Mutating an antibody Fv against HMG-CoA reductase

The target is a hydroxymethylglutaryl-CoA (HMG-CoA) reductase from the Terrabacteria group, or possibly one domain of it.

Target sequence: MPSFLLKRLYVKGSLRNNDDGFQLQLRNSLGSGYAREMLPLTLDGQEIPKENCSFVVEGKETRFTQVSPENPFTLALNRDTTLLVKGQTLSPGAHRIGIGFIVQGIGPLSFEVTDVLGDPV

Starting Fv, heavy and light variable domains: VH: QVQLQQSGPRLVRPSQTLSLTCAISGDSVSAENIFWSWIRQSPSRGLEWLGRTIYHEKFHNDYAVSVKSRITVNPDTSRNQFTLQLNSVTPEDTALYYCARLYLPDDGRPRYYFDYWGQGTLVTVSS VL: QSALTQPASVSGSPGQSITISCTGTSSFPIENNAVNWYQQHPDKAPKVLLYEDSERISGVSSRFSGSKSGNTASLTISGLQAEDQADYHCSSYDFPLRFVFGGGTKLTVL

In silico complex, binder last:
Amino acid sequence: MPSFLLKRLYVKGSLRNNDDGFQLQLRNSLGSGYAREMLPLTLDGQEIPKENCSFVVEGKETRFTQVSPENPFTLALNRDTTLLVKGQTLSPGAHRIGIGFIVQGIGPLSFEVTDVLGDPV
Amino acid sequence: QVQLQQSGPRLVRPSQTLSLTCAISGDSVSAENIFWSWIRQSPSRGLEWLGRTIYHEKFHNDYAVSVKSRITVNPDTSRNQFTLQLNSVTPEDTALYYCARLYLPDDGRPRYYFDYWGQGTLVTVSS
Amino acid sequence: QSALTQPASVSGSPGQSITISCTGTSSFPIENNAVNWYQQHPDKAPKVLLYEDSERISGVSSRFSGSKSGNTASLTISGLQAEDQADYHCSSYDFPLRFVFGGGTKLTVL
Repeated sequence: MPSFLLKRLYVKGSLRNNDDGFQLQLRNSLGSGYAREMLPLTLDGQEIPKENCSFVVEGKETRFTQVSPENPFTLALNRDTTLLVKGQTLSPGAHRIGIGFIVQGIGPLSFEVTDVLGDPV
Repeated sequence: QVQLQQSGPRLVRPSQTLSLTCAISGDSVSAENIFWSWIRQSPSRGLEWLGRTIYHEKFHNDYAVSVKSRITVNPDTSRNQFTLQLNSVTPEDTALYYCARLYLPDDGRPRYYFDYWGQGTLVTVSS
Repeated sequence: QSALTQPASVSGSPGQSITISCTGTSSFPIENNAVNWYQQHPDKAPKVLLYEDSERISGVSSRFSGSKSGNTASLTISGLQAEDQADYHCSSYDFPLRFVFGGGTKLTVL
């Protein structure tokens, strides 16, 4: 799967610091699927430990480590997802964020986006 | 006005390669954010999406699982066309073949439908 | 077997309303996916009528409407006219943008 189509998942301009670290948003416009595993996020080429990564859907936070084939991350069409990283904040300017998951019936998919850090939440 | 004009042989023998061409006018095969697609129709299966090509820095292809081992979609920028090649055909590949366009809007909404279609080519696979 | 299930045929009289169903299968549920509808007259290519479950393409009569509830989408044609006699196909797609179609429904206007 070409990474340029996967980049459509990323909400441009959503990269922001928060009190505990930083966050970004996804909005799925590519059809529904199920990720049986979330891959660690990367920041400027450096892997972020999964235990520091989570996502929020409809106000409910789930850690990346809680995702499994029995408890998948649902890639629902038109669903907004906030990705949260704790333990580090970002410096001003542009950053590269790597995002990946293992999708049922497809396998591992990943992409990288570059965005400019916006105002804090 | 976008128009898709199909051509190709109408009779193919079993085990041979089915090859069809879709010529594009009013648009470019290398335009961004467009899926150039092949869809076939048979009485037993109805409409069936076969695959597509899309240009972004280079052409990227995706195919239906049912035909993935046998199909190739070949874009040609110099002739502004794209071809379907389906290898090792059987009588079950007898169908009315369409090429079709799907534009990918960049507005965050999932508005995806085939808006322009070729006229259709009935291909019979028979000895 | 088609990934989406449609009735083989539906009939109605001029001026009546009819509904054509499109149900996801175990291999392709549609509860979380958008559904499109295409009209196809004899010897013609399909023409899109609706996308995203219920959004009409510009120029399509408001007599055509769509809805989805759970795993079933519906196309409703009100004020049925002779010109509505055609085949109707539902379509959907999953991640990342691979397309499927229903088996099609022949609408007869009596």

Numbering runs sequentially along each chain. Binder residues are marked heavy or light, and all others belong to the target. The structures and binding changes described here are computational predictions, not experimental observations.

The site includes an N-terminal helix bearing Phe4, Leu5, Arg8 and Leu9, a loop from Ser29 to Ser32, and a hydrophobic patch around Leu75 and Leu109. In the starting design, the heavy chain covers the helix and hydrogen-bonds to Arg8, while CDR-L3 pairs with the loop backbone and reaches the patch. Each mutant is made from, and compared with, the best design so far, called the working design.

1. Light A34S, in CDR-L1, leaves predicted binding about the same. Alanine and serine both only graze Leu77, so the added hydroxyl appears to have little to do. A backbone hydrogen bond from light Asn32 to Ser32 disappears at no evident cost. The starting design remains the working design.

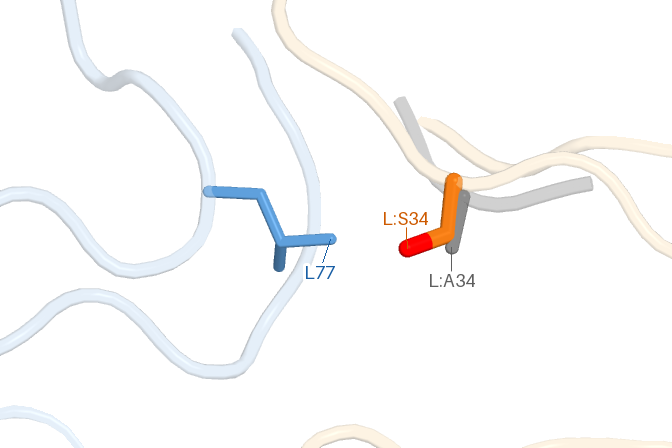
Light A34S is shown beside target Leu77, with the old side chain gray, the new one orange and target residues blue. Each close-up shows one of several predicted models, with close polar atoms joined by dashes; the description keeps to bonds found in a majority of the models.

2. Heavy P110Y, in CDR-H3, is predicted to weaken binding and is dropped. Proline rests against Ser29, Leu77 and Asn78, whereas tyrosine, despite its size, loses Leu77. The compact proline ring may fit this surface better, and its restricted backbone may help shape the loop.

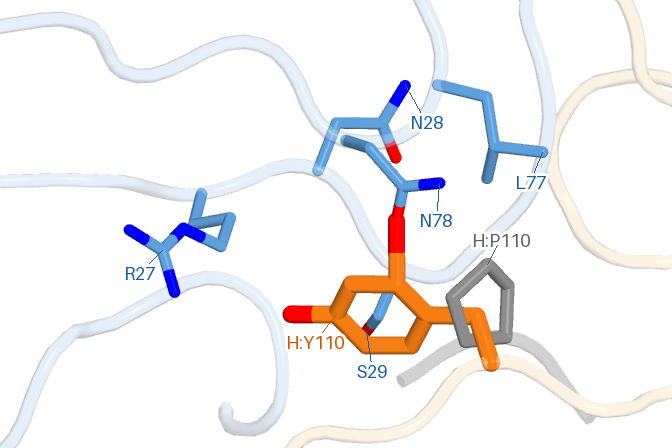
Heavy P110Y is shown with target Ser29, Leu77 and Asn78.

3. For heavy N33T + heavy G108A + light R98K, in CDR-H1, H3 and L3, the predicted effect is neutral. Heavy Thr33 lacks the asparagine's hydrogen bond to Arg8, and the heavy Leu104 backbone also lets go of that arginine, but heavy Tyr112 gains a bond to it, perhaps compensating. Heavy position 108 only skims the target with either residue, and light position 98 has no lasting contact. None of the three is kept.

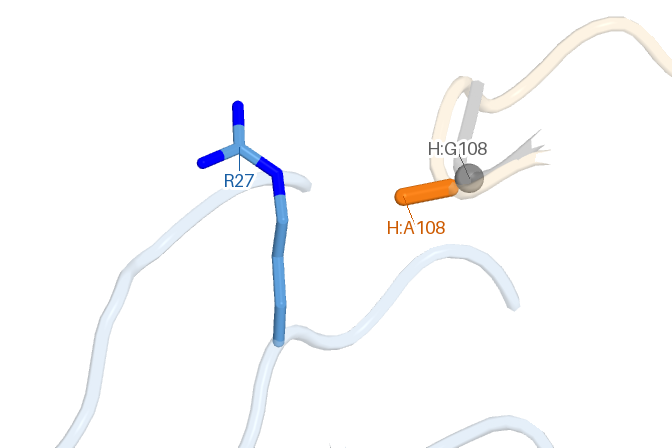
Heavy G108A is shown near target Arg27.

4. Heavy L104Y, in CDR-H3, gives a comparable predicted binder and is not adopted. Tyrosine preserves the backbone hydrogen bond to Arg8 and adds packing against Leu5 and Arg8, while heavy Asp106 gains a salt bridge to Arg8. However, heavy Phe35 leaves Leu5, and light Asn33 loses its hydrogen bonds to Ser32. The gains and losses plausibly cancel.

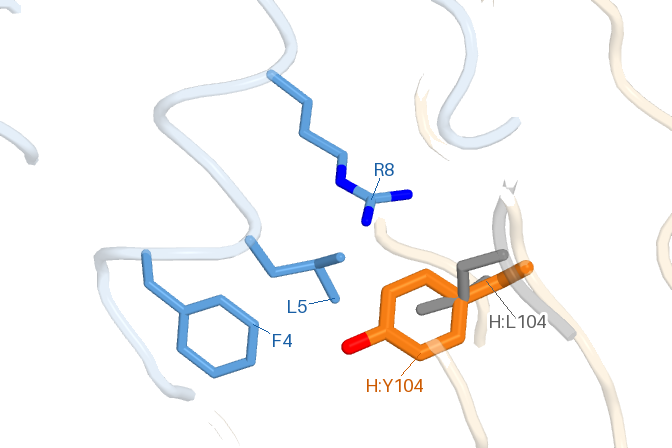
Heavy L104Y is shown with target Phe4, Leu5 and Arg8.

5. Light F95I, in CDR-L3, is predicted to strengthen binding. Phenylalanine touches a broad hydrophobic group that includes Leu6, Leu9, Leu30, Leu75, Phe101, Val103 and Leu109. Isoleucine keeps Leu9, Leu75 and Leu109, adds Gly31 and retains the backbone pairing with Ser32. Nearby, heavy Tyr112 settles against Leu30 and light Asn32 bonds to Tyr34, although some other hydrogen bonds to the target loop are lost. A smaller, branched side chain may let its neighbours sit more comfortably, so touching more residues need not mean fitting better. This mutant becomes the working design.

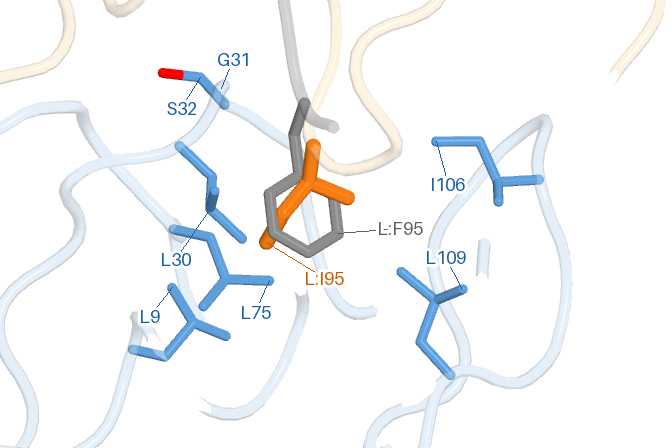
Light F95I is shown among target Leu9, Gly31, Ser32, Leu75 and Leu109.

6. With heavy F35L + light I95T + light L97S, predicted binding is far weaker. In the working design, heavy Phe35 of CDR-H1 covers Leu5, light Ile95 occupies the hydrophobic patch, and light Leu97 lies against Met1 and Leu30. The mutant cannot be placed reliably on the target, so its contacts are unknown. Shrinking one nonpolar side chain and making two others polar probably removes important hydrophobic burial, but no single mutation can be blamed. All three are discarded.

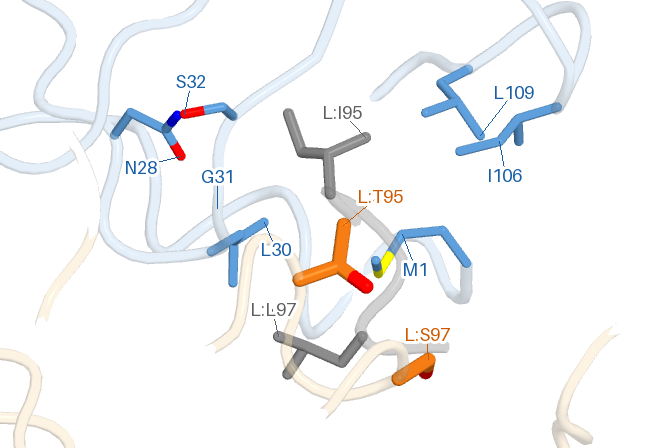
Light I95T + light L97S are shown with target Met1, Leu30, Ser32 and Leu109.

7. Heavy S30T + heavy L104V + light E31V is a better predicted binder. Heavy position 30 in CDR-H1 and light position 31 in CDR-L1 make no sustained target contact before or after. Heavy Val104 keeps the backbone hydrogen bond to Arg8 but gives up leucine's packing against Leu5. Light Ile95 gains contact with Ser32, while light-chain hydrogen bonds to Leu77 and Asn78 disappear. These contacts do not explain the improvement or show which mutation is responsible. All three enter the working design.

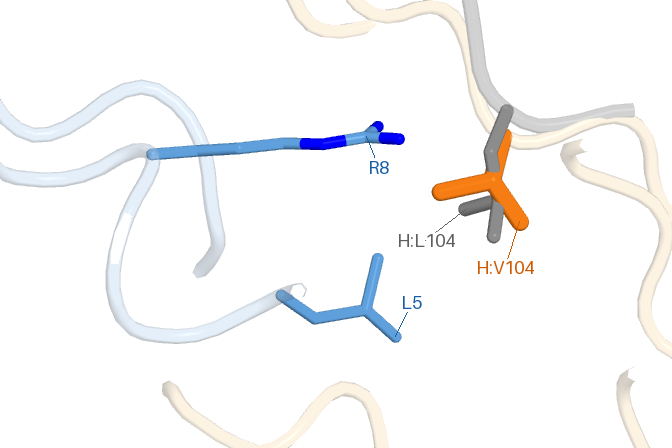
Heavy L104V is shown beside target Leu5 and Arg8.

8. Heavy I54V, in CDR-H2, makes little difference to predicted binding. Both side chains lie against Phe4, which suggests that isoleucine's extra carbon is dispensable here. The working design keeps isoleucine.

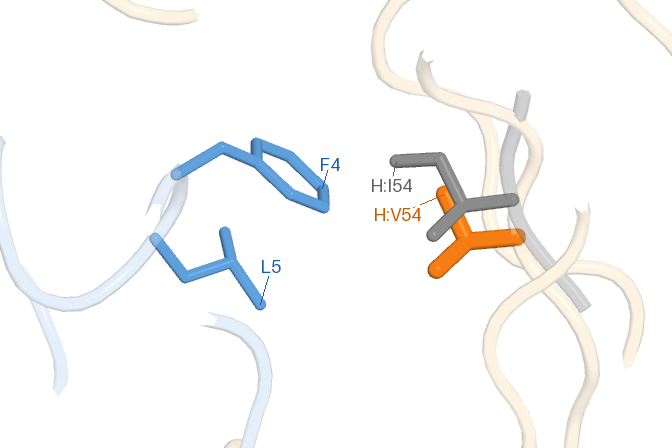
Heavy I54V is shown with target Phe4 and Leu5.

9. The predicted effect of light N32D, in CDR-L1, is neutral. Aspartate has nearly the shape of asparagine and preserves both the hydrogen bond to Tyr34 and the contact with Ala76. Its backbone bonds to Leu77 instead of Ser32. The negative charge seems tolerated but finds no salt-bridge partner, and the mutation is not carried forward.

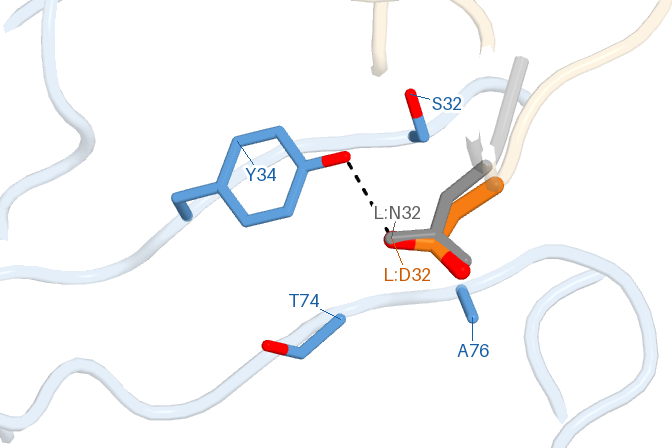
Light N32D is shown with target Ser32, Tyr34, Thr74 and Ala76.

10. With heavy I54F + heavy Y112L + light N33D, the modelled interface deteriorates. Heavy Phe54 extends its reach from Phe4 to Pro2 and Leu5, and light Asp33 gains a hydrogen bond to Ser32. In CDR-H3, however, heavy Leu112 cannot reproduce tyrosine's hydrogen bond to the Ser29 backbone and only brushes Leu30. Heavy Val104 also loses its bond to Arg8. These losses may outweigh the gains, although the mutations are not tested separately. The working design is unchanged.

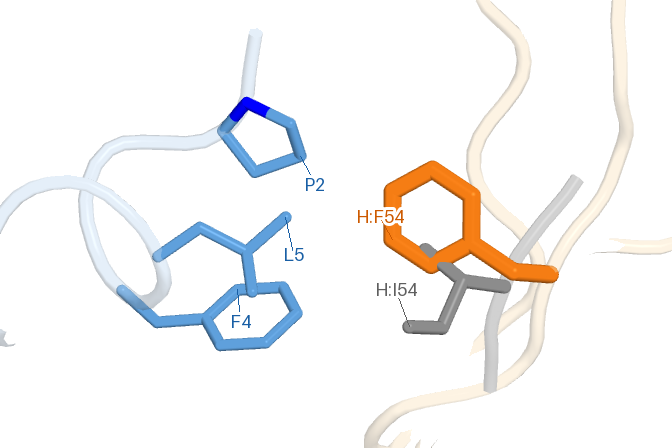
Heavy I54F is shown with target Pro2, Phe4 and Leu5.

11. Heavy V104K is a poorer predicted binder and is set aside. The backbone hydrogen bond to Arg8 survives, but lysine brings a positive charge close to the arginine, and neighbouring heavy Pro105 loses its own bond to it. Repulsion is a likely cause, since uncharged leucine, tyrosine and valine are all accommodated here despite their different sizes.

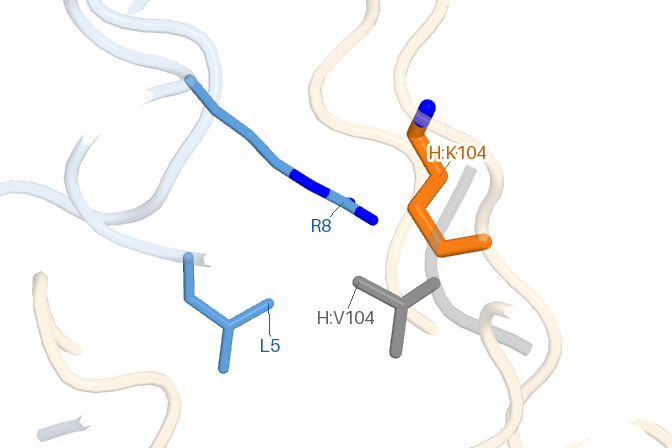
Heavy V104K is shown next to target Leu5 and Arg8.

12. For light Y93N + light D94Y + light I95L, all in CDR-L3, the predicted effect is negative. Light Asn93 trades packing against Gly31 for a hydrogen bond to the Leu30 backbone, and light Tyr94 loses the aspartate's contact with Ile106. Light Leu95 still pairs with Ser32 and touches Leu30 and Leu109, but no longer reaches Leu9 or Leu75. Looser packing across this segment is a reasonable explanation, with each mutation's share unknown. None is retained.

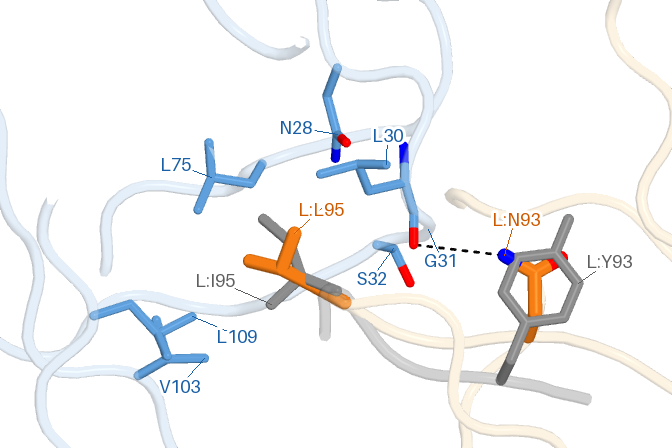
Light Y93N + light I95L are shown with target Leu30, Gly31, Ser32, Leu75 and Leu109.

13. Heavy Y112K leaves predicted binding essentially level. Like tyrosine, lysine donates a hydrogen bond to the Ser29 backbone and lies against Leu30. A long side chain with a donor at its tip therefore seems sufficient, even without a ring; the leucine in mutant 10 has no such donor. Tyrosine stays in the working design.

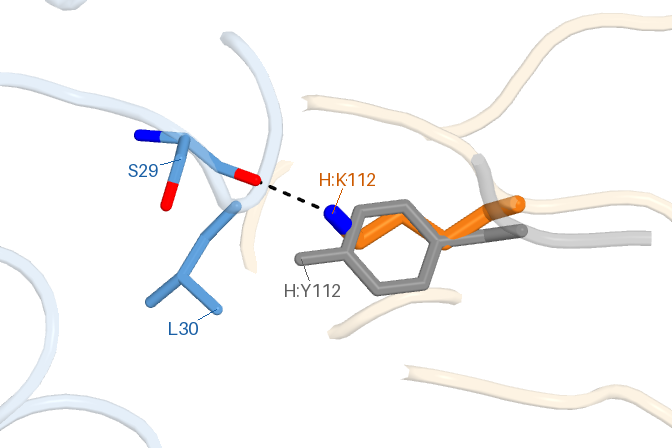
Heavy Y112K is shown with target Ser29 and Leu30.

14. With light P96A, in CDR-L3, the modelled interface improves. Alanine touches Met1 and Ile106 just as proline does, while heavy Asp106 loses contact with Arg8 and light Ile95 with Leu109. The contacts do not account for the gain, though removing the proline ring might let the loop settle with less strain. The mutation is kept.

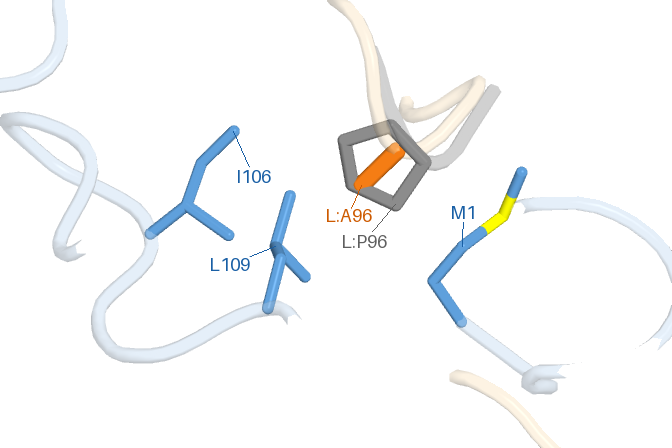
Light P96A is shown with target Met1, Ile106 and Leu109.

The best design overall is mutant 14, which carries heavy S30T + heavy L104V + light E31V + light F95I + light P96A. Its predicted binding is far stronger than that of the start, and its interface is modelled with confidence.

Final sequence: VH: QVQLQQSGPRLVRPSQTLSLTCAISGDSVTAENIFWSWIRQSPSRGLEWLGRTIYHEKFHNDYAVSVKSRITVNPDTSRNQFTLQLNSVTPEDTALYYCARLYVPDDGRPRYYFDYWGQGTLVTVSS VL: QSALTQPASVSGSPGQSITISCTGTSSFPIVNNAVNWYQQHPDKAPKVLLYEDSERISGVSSRFSGSKSGNTASLTISGLQAEDQADYHCSSYDIALRFVFGGGTKLTVL

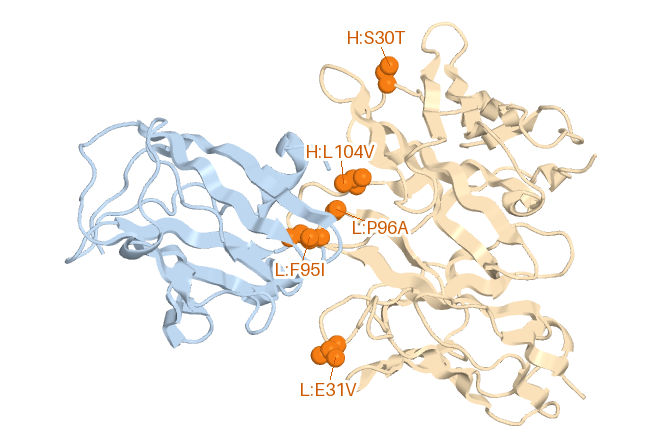
The final complex is shown with the target pale blue, the binder pale orange and the side chains that differ from the start as orange spheres.

Against this target, the predictions favor compact nonpolar side chains in CDR-L3. Isoleucine is preferred to phenylalanine at light 95, where it meets Leu9 and Leu75 and pairs with the Ser32 backbone, and alanine is preferred to proline at light 96. They also favor keeping light Tyr93, light Leu97 and heavy Phe35, although that evidence comes only from combined mutations.

On the heavy chain, the predictions favor proline over tyrosine at 110, a long hydrogen-bond donor at 112 and an uncharged residue at 104, beside Arg8. Either isoleucine or valine serves at heavy 54 against Phe4, as does asparagine or aspartate at light 32 against Tyr34. The changes to avoid are a positive charge at heavy 104, a bulky ring at heavy 110, and combinations that strip hydrophobic packing from CDR-L3.